User: The target is a PhnB-like domain-containing protein from Bacteroidota, and the binder is a nanobody.

Target sequence: MISTNPYLHFDGNAEAAMTFYKRVLGGSFTIFSRYKDMQGSEKLSADDQQRFVHISLAVREGVVIMATDSLSSMGQKIVTGNNYHIHVQAETGAEADRIFEQLAEGGKVEMPMNMTFWGAYFGMCQDKFGVYWMINFSEQR

Starting nanobody: QVQLQESGGGLVQAGGSLRLSCAASGSIFFAIATTWYRQAPGKQREWVATMFFNGLKLYASSVEGRFTLSRDNAKNTVYLQMNSLKPEDTAVYYCNLRDFDRDYWGQGTQVTVSS

Predicted starting complex, target first:
Amino acid sequence: MISTNPYLHFDGNAEAAMTFYKRVLGGSFTIFSRYKDMQGSEKLSADDQQRFVHISLAVREGVVIMATDSLSSMGQKIVTGNNYHIHVQAETGAEADRIFEQLAEGGKVEMPMNMTFWGAYFGMCQDKFGVYWMINFSEQR
Amino acid sequence: QVQLQESGGGLVQAGGSLRLSCAASGSIFFAIATTWYRQAPGKQREWVATMFFNGLKLYASSVEGRFTLSRDNAKNTVYLQMNSLKPEDTAVYYCNLRDFDRDYWGQGTQVTVSS
């Protein structure tokens, strides 16, 4: 079976961002690897050695968010954009509100949580790390 | 089970070139890095170069400017292009693949550079 998961690229703040997502979404880190754990890392600055080559956050079974730090000191560049949003399906309206409020803190609200004409409770935001989210709740019968 | 096979070693005159290959077979969920090491007789194994999944490449000072990493994803192979070879580059060259927590090693390929 095919699976798909977000893989996020940060410019040195992957640990802070992923710790934030763990706090908001829950789960545990299953992989938590710094550049210093890799061979040849002594060629990197002390700061870059502490940055992350890879982090996996297992939010729950089958739900994984992954991240890396790009190293701008080594010429790697990141351009952020709004041409994607990570979709979060909440189980209750209260959960949707909590997640949205937490993700939007220090970021930018694109669409406040509200009922849509198609009957879902929905909102969109950019978080303080530049990642875009959409939060949805709809009741199931 | 992951298996690595190095190839491309041999005898070459100083100033010459060789291209080493590291071919991976088996199931790998996600490989963070491929690393080349070398070991001359009676010496400790020496790091040569590392290619990270995100495109970052690192080289030991002794080979920087002469050795170049590349990858052919269709063949599941990482290459080490070795130019301007020197007698001190003579060694068995090993590739290593890091799968988050696990290291996989090849058997090695001999490179001999004559003066």
């Amino acid at each position: 079976m095919i699976s798909t998961n977000p893989y996020l690229h940060f410019d040195g703040n992957a640990e802070a961002a992923m710790t934030f997502y763990k706090r908001v979404l829950g789960g545990s880190f299953t992989i938590f690897s710094r550049y210093k754990d890799m061979q040849g890392s002594e060629k990197l600055s002390a700061d870059d050695q502490q940055r992350f080559v890879h982090i996996s956050l297992a939010v729950r079974e089958g739900v994984v968010i992954m991240a890396t730090d790009s190293l701008s000191s080594m010429g790697q560049k990141i351009v952020t954009g709004n041409n994607y949003h990570i979709h979060v399906q909440a189980e209750t309206g209260a959960e949707a509100d909590r997640i949205f409020e937490q993700l939007a803190e220090g970021g930018k609200v694109e669409m406040p949580m509200n009922m849509t004409f198609w009957g879902a409770y929905f909102g969109m935001c950019q978080d303080k790390f530049g990642v875009y989210w959409m939060i949805n709740f709809s009741e199931q019968r | 089970q992951v298996q690595l096979q190095e190839s491309g070693g041999g005898l070459v005159q100083a100033g010459g070139s060789l291209r080493l290959s590291c071919a991976a077979s088996g199931s790998i969920f996600f490989a963070i890095a491929t690393t080349w090491y070398r070991q001359a007789p009676g010496k400790q194994r020496e790091w040569v170069a590392t290619m990270f999944f995100n495109g970052l490449k690192l080289y030991a000072s002794s080979v920087e400017g002469r050795f170049t990493l590349s990858r052919d994803n269709a063949k599941n192979t990482v290459y080490l292009q070795m130019n301007s070879l020197k007698p001190e580059d003579t060694a068995v060259y090993y590739c290593n693949l890091r799968d988050f927590d696990r290291d996989y090693w090849g058997q090695g390929t001999q490179v001999t550079v004559s003066s």

Where do they meet?

Reply: The site spans target strands (Y7, I31, V53, H54), helices (Y35, K43) and loops (M38 to G40, L44, M74, Q76). Numbering is sequential along each chain, not an antibody scheme. All structures and outcomes here are computed, with no measurement behind them. Each step mutates the best design so far, called the template.

User: Say we engineer F52W/G55S into the binder. Gain, loss, or no real change?

Reply: In CDR2, F52 rests against target Y35, M38 and V53, while G55 grazes Q76. The prediction is a loss. W52 keeps those partners, but S55 has none and binder I32 loses target V53. The larger ring may displace its neighbours.

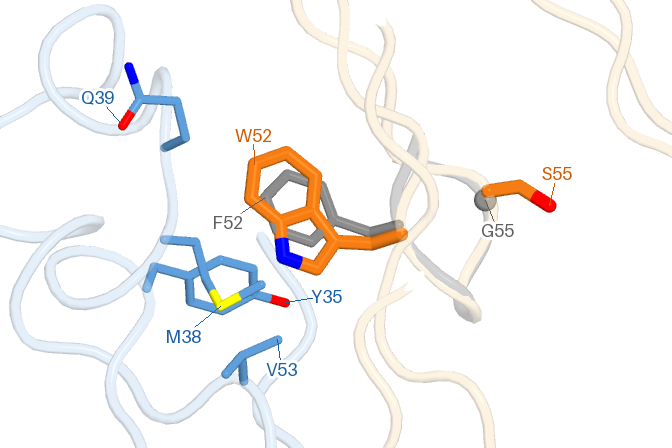
F52W/G55S near target Y35, M38 and V53, with old side chains gray, new ones orange and target residues blue. The close-ups each come from a single predicted structure, whose polar contacts are dashed; a bond that most other predictions lack is treated as absent in the text.

User: What does F30Y/F100I do to the strength of the complex?

Reply: F30 in CDR1 touches target Y7, and F100 in CDR3 touches I31 and H54. Nothing notable is predicted. Y30 adds target M66 while I100 gives up H54, so the changes may offset each other.

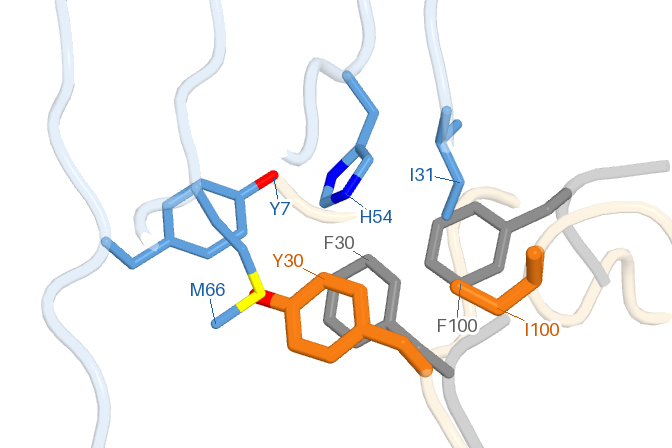
F30Y/F100I with target Y7, I31, H54 and M66.

User: Would you expect F52D/G55R to loosen the binder's hold?

Reply: This again replaces the ring against target Y35, M38 and V53, and the glycine near Q76. Yes, the modelled hold loosens. D52 hydrogen-bonds to Y35 but leaves V53, R55 only skims the target, and binder N54 loses its hydrogen bonds. A charge probably suits this greasy patch poorly.

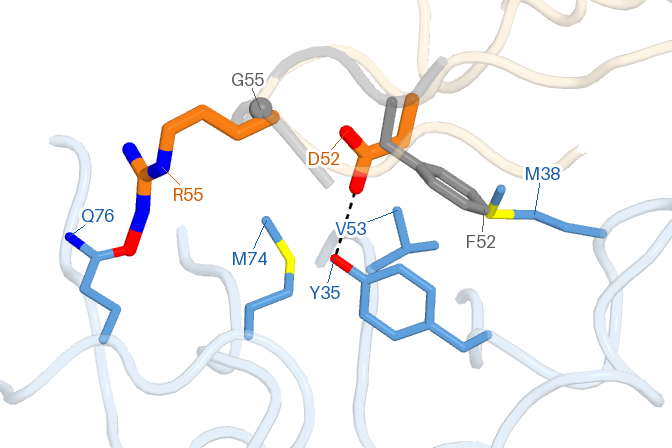
F52D/G55R with target Y35, M38, V53, M74 and Q76.

User: Is I32L/F100L a gain, a loss, or neither?

Reply: I32 in CDR1 meets target V53, and F100 covers I31 and H54. It is a predicted gain and becomes the template. L32 now meets H54, L100 keeps both partners, and binder D101 reaches I31. The leucines may fit these strands better together, though neither is tested alone.

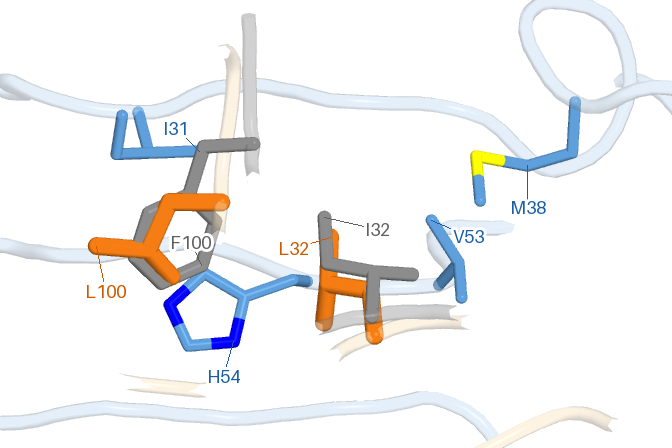
I32L/F100L with target I31, M38, V53 and H54.

User: How does F30G/L56I affect the complex?

Reply: F30 leans on target Y7, and L56 in CDR2 on M74. Computed strength is about the same, so the template stays. G30 has no lasting contact, while I56 spreads across target L71, M74 and Q76, perhaps compensating.

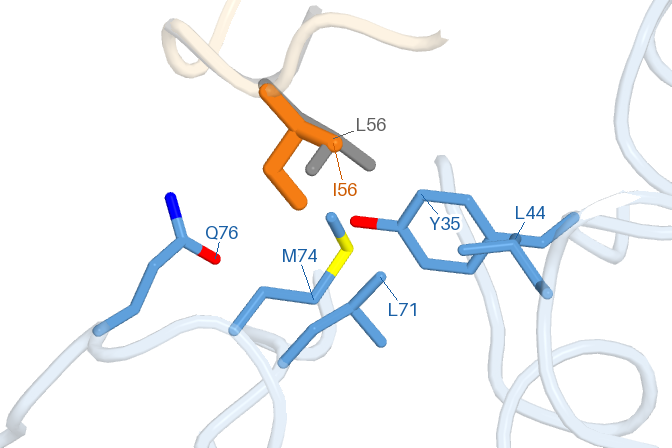
L56I with target L71, M74 and Q76.

User: Would L32P/N54H/G55L/L58Y loosen the hold?

Reply: L32 touches target H54. In CDR2, N54 hydrogen-bonds to target Y35 and Q76, G55 brushes Q76, and L58 meets L44. Yes, the predicted hold is far weaker. No reliable bound arrangement emerges, so contacts cannot explain it. Proline may distort CDR1, or the bulkier residues may crowd CDR2.

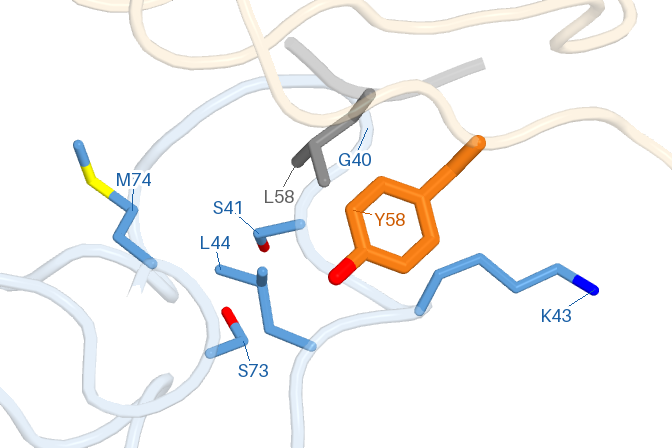
L58Y with target G40, K43 and L44.

User: Say we introduce A31V/F53H. Gain, loss, or no real change?

Reply: A31 in CDR1 has no stable partner, and F53 in CDR2 lies against target Y7 and T68. A gain is predicted, and both mutations carry forward. V31 still makes no steady contact, while H53 touches target Y7 and V53 and hydrogen-bonds to Y7. A ring that also bonds plausibly suits this tyrosine, although V31 could contribute indirectly.

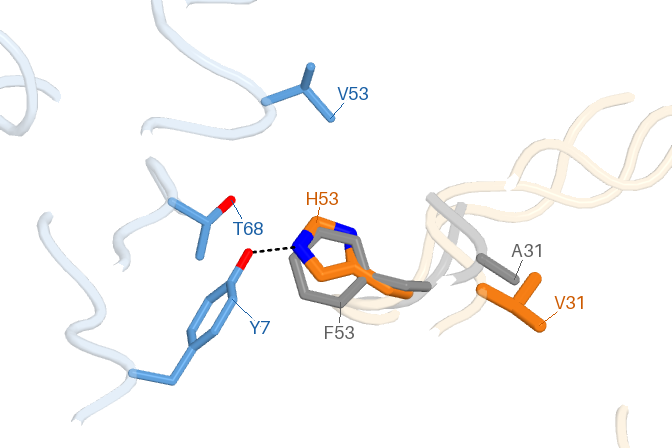
A31V/F53H with target Y7, V53 and T68.

User: What does R98L/D103N do to binding strength?

Reply: In CDR3, R98 touches target M38, and D103 has no steady partner. Predicted strength hardly moves, so neither is kept. L98 still touches M38, suggesting that this contact needs no charge, and N103 stays unengaged. Elsewhere, contacts are both gained and lost.

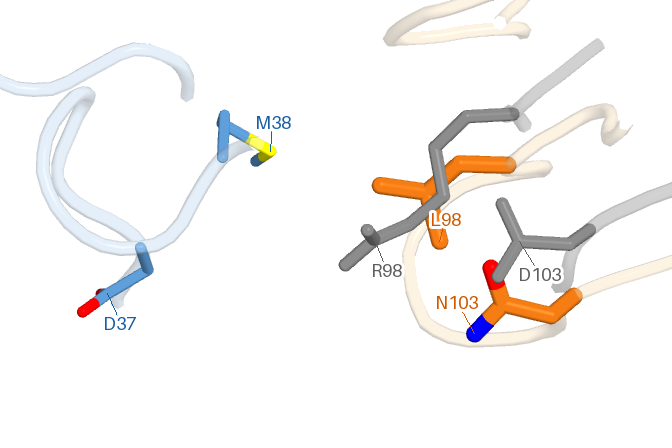
R98L/D103N with target D37 and M38.

User: Would you expect L32F/L56Y/L58I/Y59Q to loosen the grip?

Reply: L32 now touches target M38, V53 and H54, L56 touches Y35 and M74, L58 meets L44, and Y59's backbone bonds to K43. Yes, the modelled grip loosens greatly. F32 and Q59 keep their contacts, Y56 adds a hydrogen bond to target S73, and I58 shifts to G40 and K43. However, binder F52 loses V53, H53 its bond to Y7, and N54 its backbone bond to Q76. Added bulk may unseat CDR2.

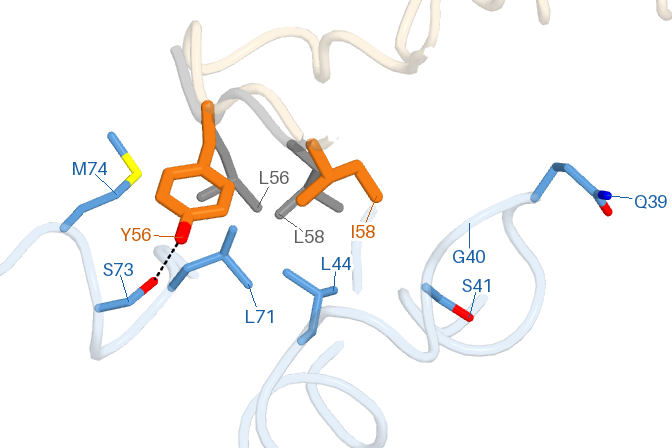
L56Y/L58I with target G40, L44, L71, S73 and M74.

User: With F52G/N54Y, do we gain, lose, or stay level?

Reply: F52 covers target Y35, M38 and V53, and N54 bonds to Y35 and Q76. We lose predicted binding. G52 scarcely reaches M38, Y54 bonds to target H9 instead, and binder H53 loses its bond to Y7. The new contact apparently cannot replace the missing ring and bonds.

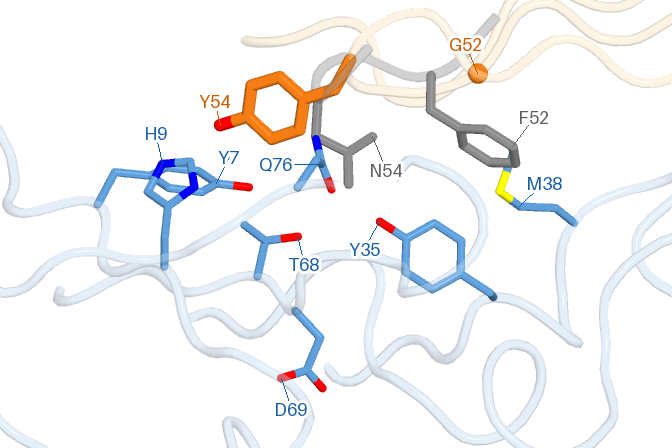
F52G/N54Y with target Y7, H9, Y35, M38 and Q76.

User: What does L32G/Y59D do to the complex?

Reply: L32 sits against target M38, V53 and H54, and Y59 bonds to K43 through its backbone. The pair is predicted to weaken it. G32 merely brushes M38. D59 keeps the backbone bond, but binder E64 loses its salt bridge to K43. Both lost packing and disturbed charge pairing could matter.

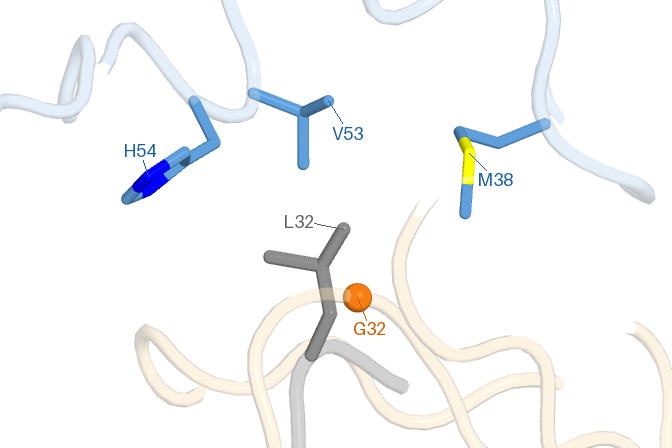
L32G with target M38, V53 and H54.

User: Does F52N/R98I loosen the hold?

Reply: Both old residues touch target M38, and F52 also meets Y35 and V53. Yes, the computed hold loosens. N52 retains only M38, and I98 has no steady contact. Asparagine is probably too small and polar to stand in for phenylalanine.

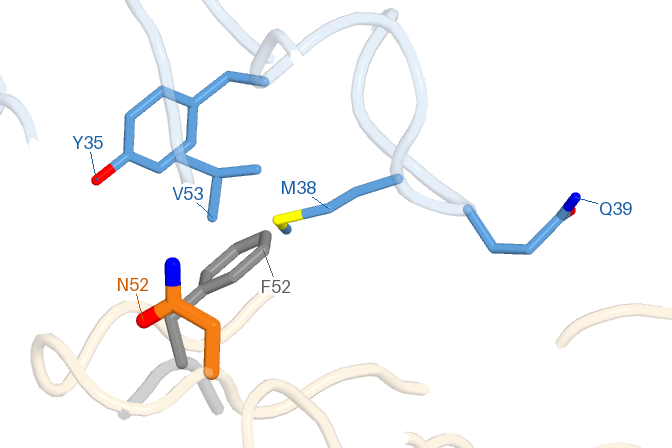
F52N with target Y35, M38, Q39 and V53.

User: Say we build in H53F/N54H/L58H/R98Y. Gain, loss, or neither?

Reply: H53 bonds to target Y7 and N54 to Y35 and Q76, while L58 touches L44 and R98 touches M38. A large loss is predicted. The binder cannot be placed with confidence, leaving the cause unclear, though removing CDR2's hydrogen bonds may contribute.

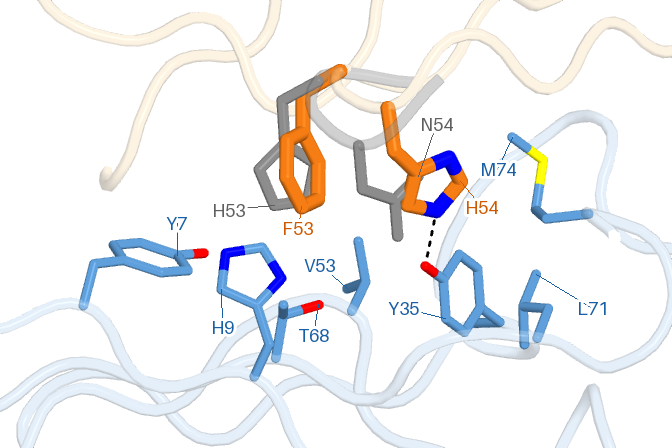
H53F/N54H with target Y7, Y35, V53 and T68.

User: What does F29V/A33V/L56I/R98L do to the strength of the complex?

Reply: In CDR1, F29 has no stable partner and A33 grazes target M38. L56 touches Y35 and M74, and R98 touches M38. The modelled complex strengthens, making this the template. V33 and L98 both rest on M38, I56 spans L71, M74 and Q76, and V29 stays unengaged. L56I and R98L each appeared in neutral steps, so V33's packing is a plausible contributor, but nothing isolates it.

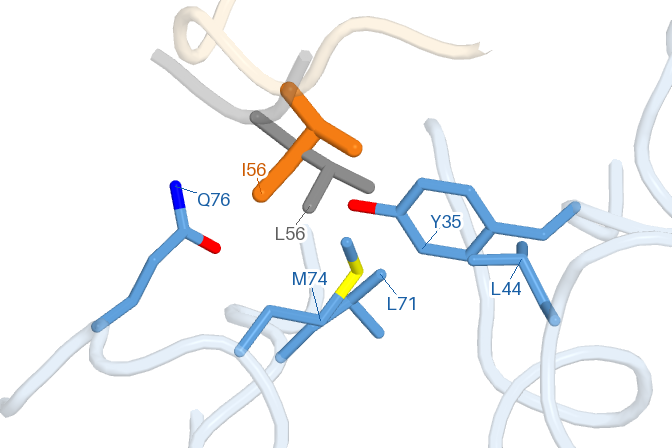
L56I with target Y35, L71, M74 and Q76.

User: Would you expect F30Y/L58R to loosen the hold?

Reply: F30 contacts target Y7, and L58 nestles against G40 and L44. Yes, it is predicted to loosen sharply, with no dependable bound structure to inspect. F30Y was tolerated in an earlier pair, so suspicion falls on R58, which would bring a long, positive side chain near target K43.

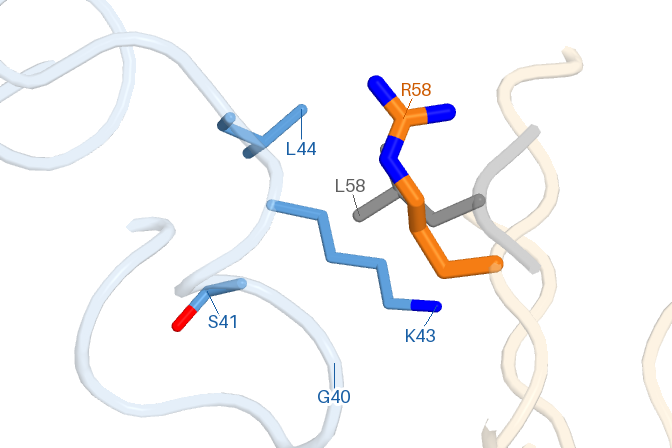
L58R with target G40, S41, K43 and L44.

User: Which design is best overall?

Reply: The one carrying F29V/A31V/I32L/A33V/F53H/L56I/R98L/F100L. It is predicted to bind far better than the start, with a confidently modelled interface.

Final sequence: QVQLQESGGGLVQAGGSLRLSCAASGSIVFVLVTTWYRQAPGKQREWVATMFHNGIKLYASSVEGRFTLSRDNAKNTVYLQMNSLKPEDTAVYYCNLLDLDRDYWGQGTQVTVSS

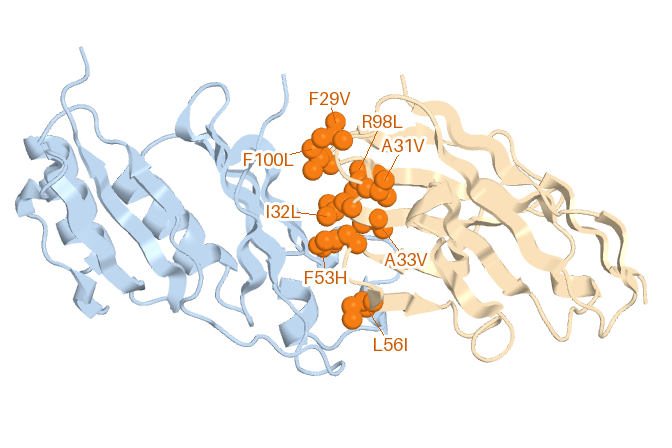
The final complex, with the target pale blue, the binder pale orange and side chains that differ from the start as orange spheres.

User: What does this target want from a binder?

Reply: The predictions favor a CDR2 with phenylalanine at 52 against target Y35, M38 and V53, histidine at 53 bonding to Y7 and T68, and asparagine at 54 bonding to Y35 and Q76.

Around these, they favor moderately sized aliphatic side chains: binder L32 and L100 over the target's strands, V33 and L98 on M38, I56 by M74, and L58 against G40 and L44. The unchanged framework also takes part, with binder Y37, W47 and T50 at target Q39, and S61 and E64 at K43.

They argue against replacing binder F52, stripping position 32 to glycine, or crowding CDR2. Every step that alters L58 also fares far worse. Since mutations always come in groups here, these preferences for single positions remain inferences.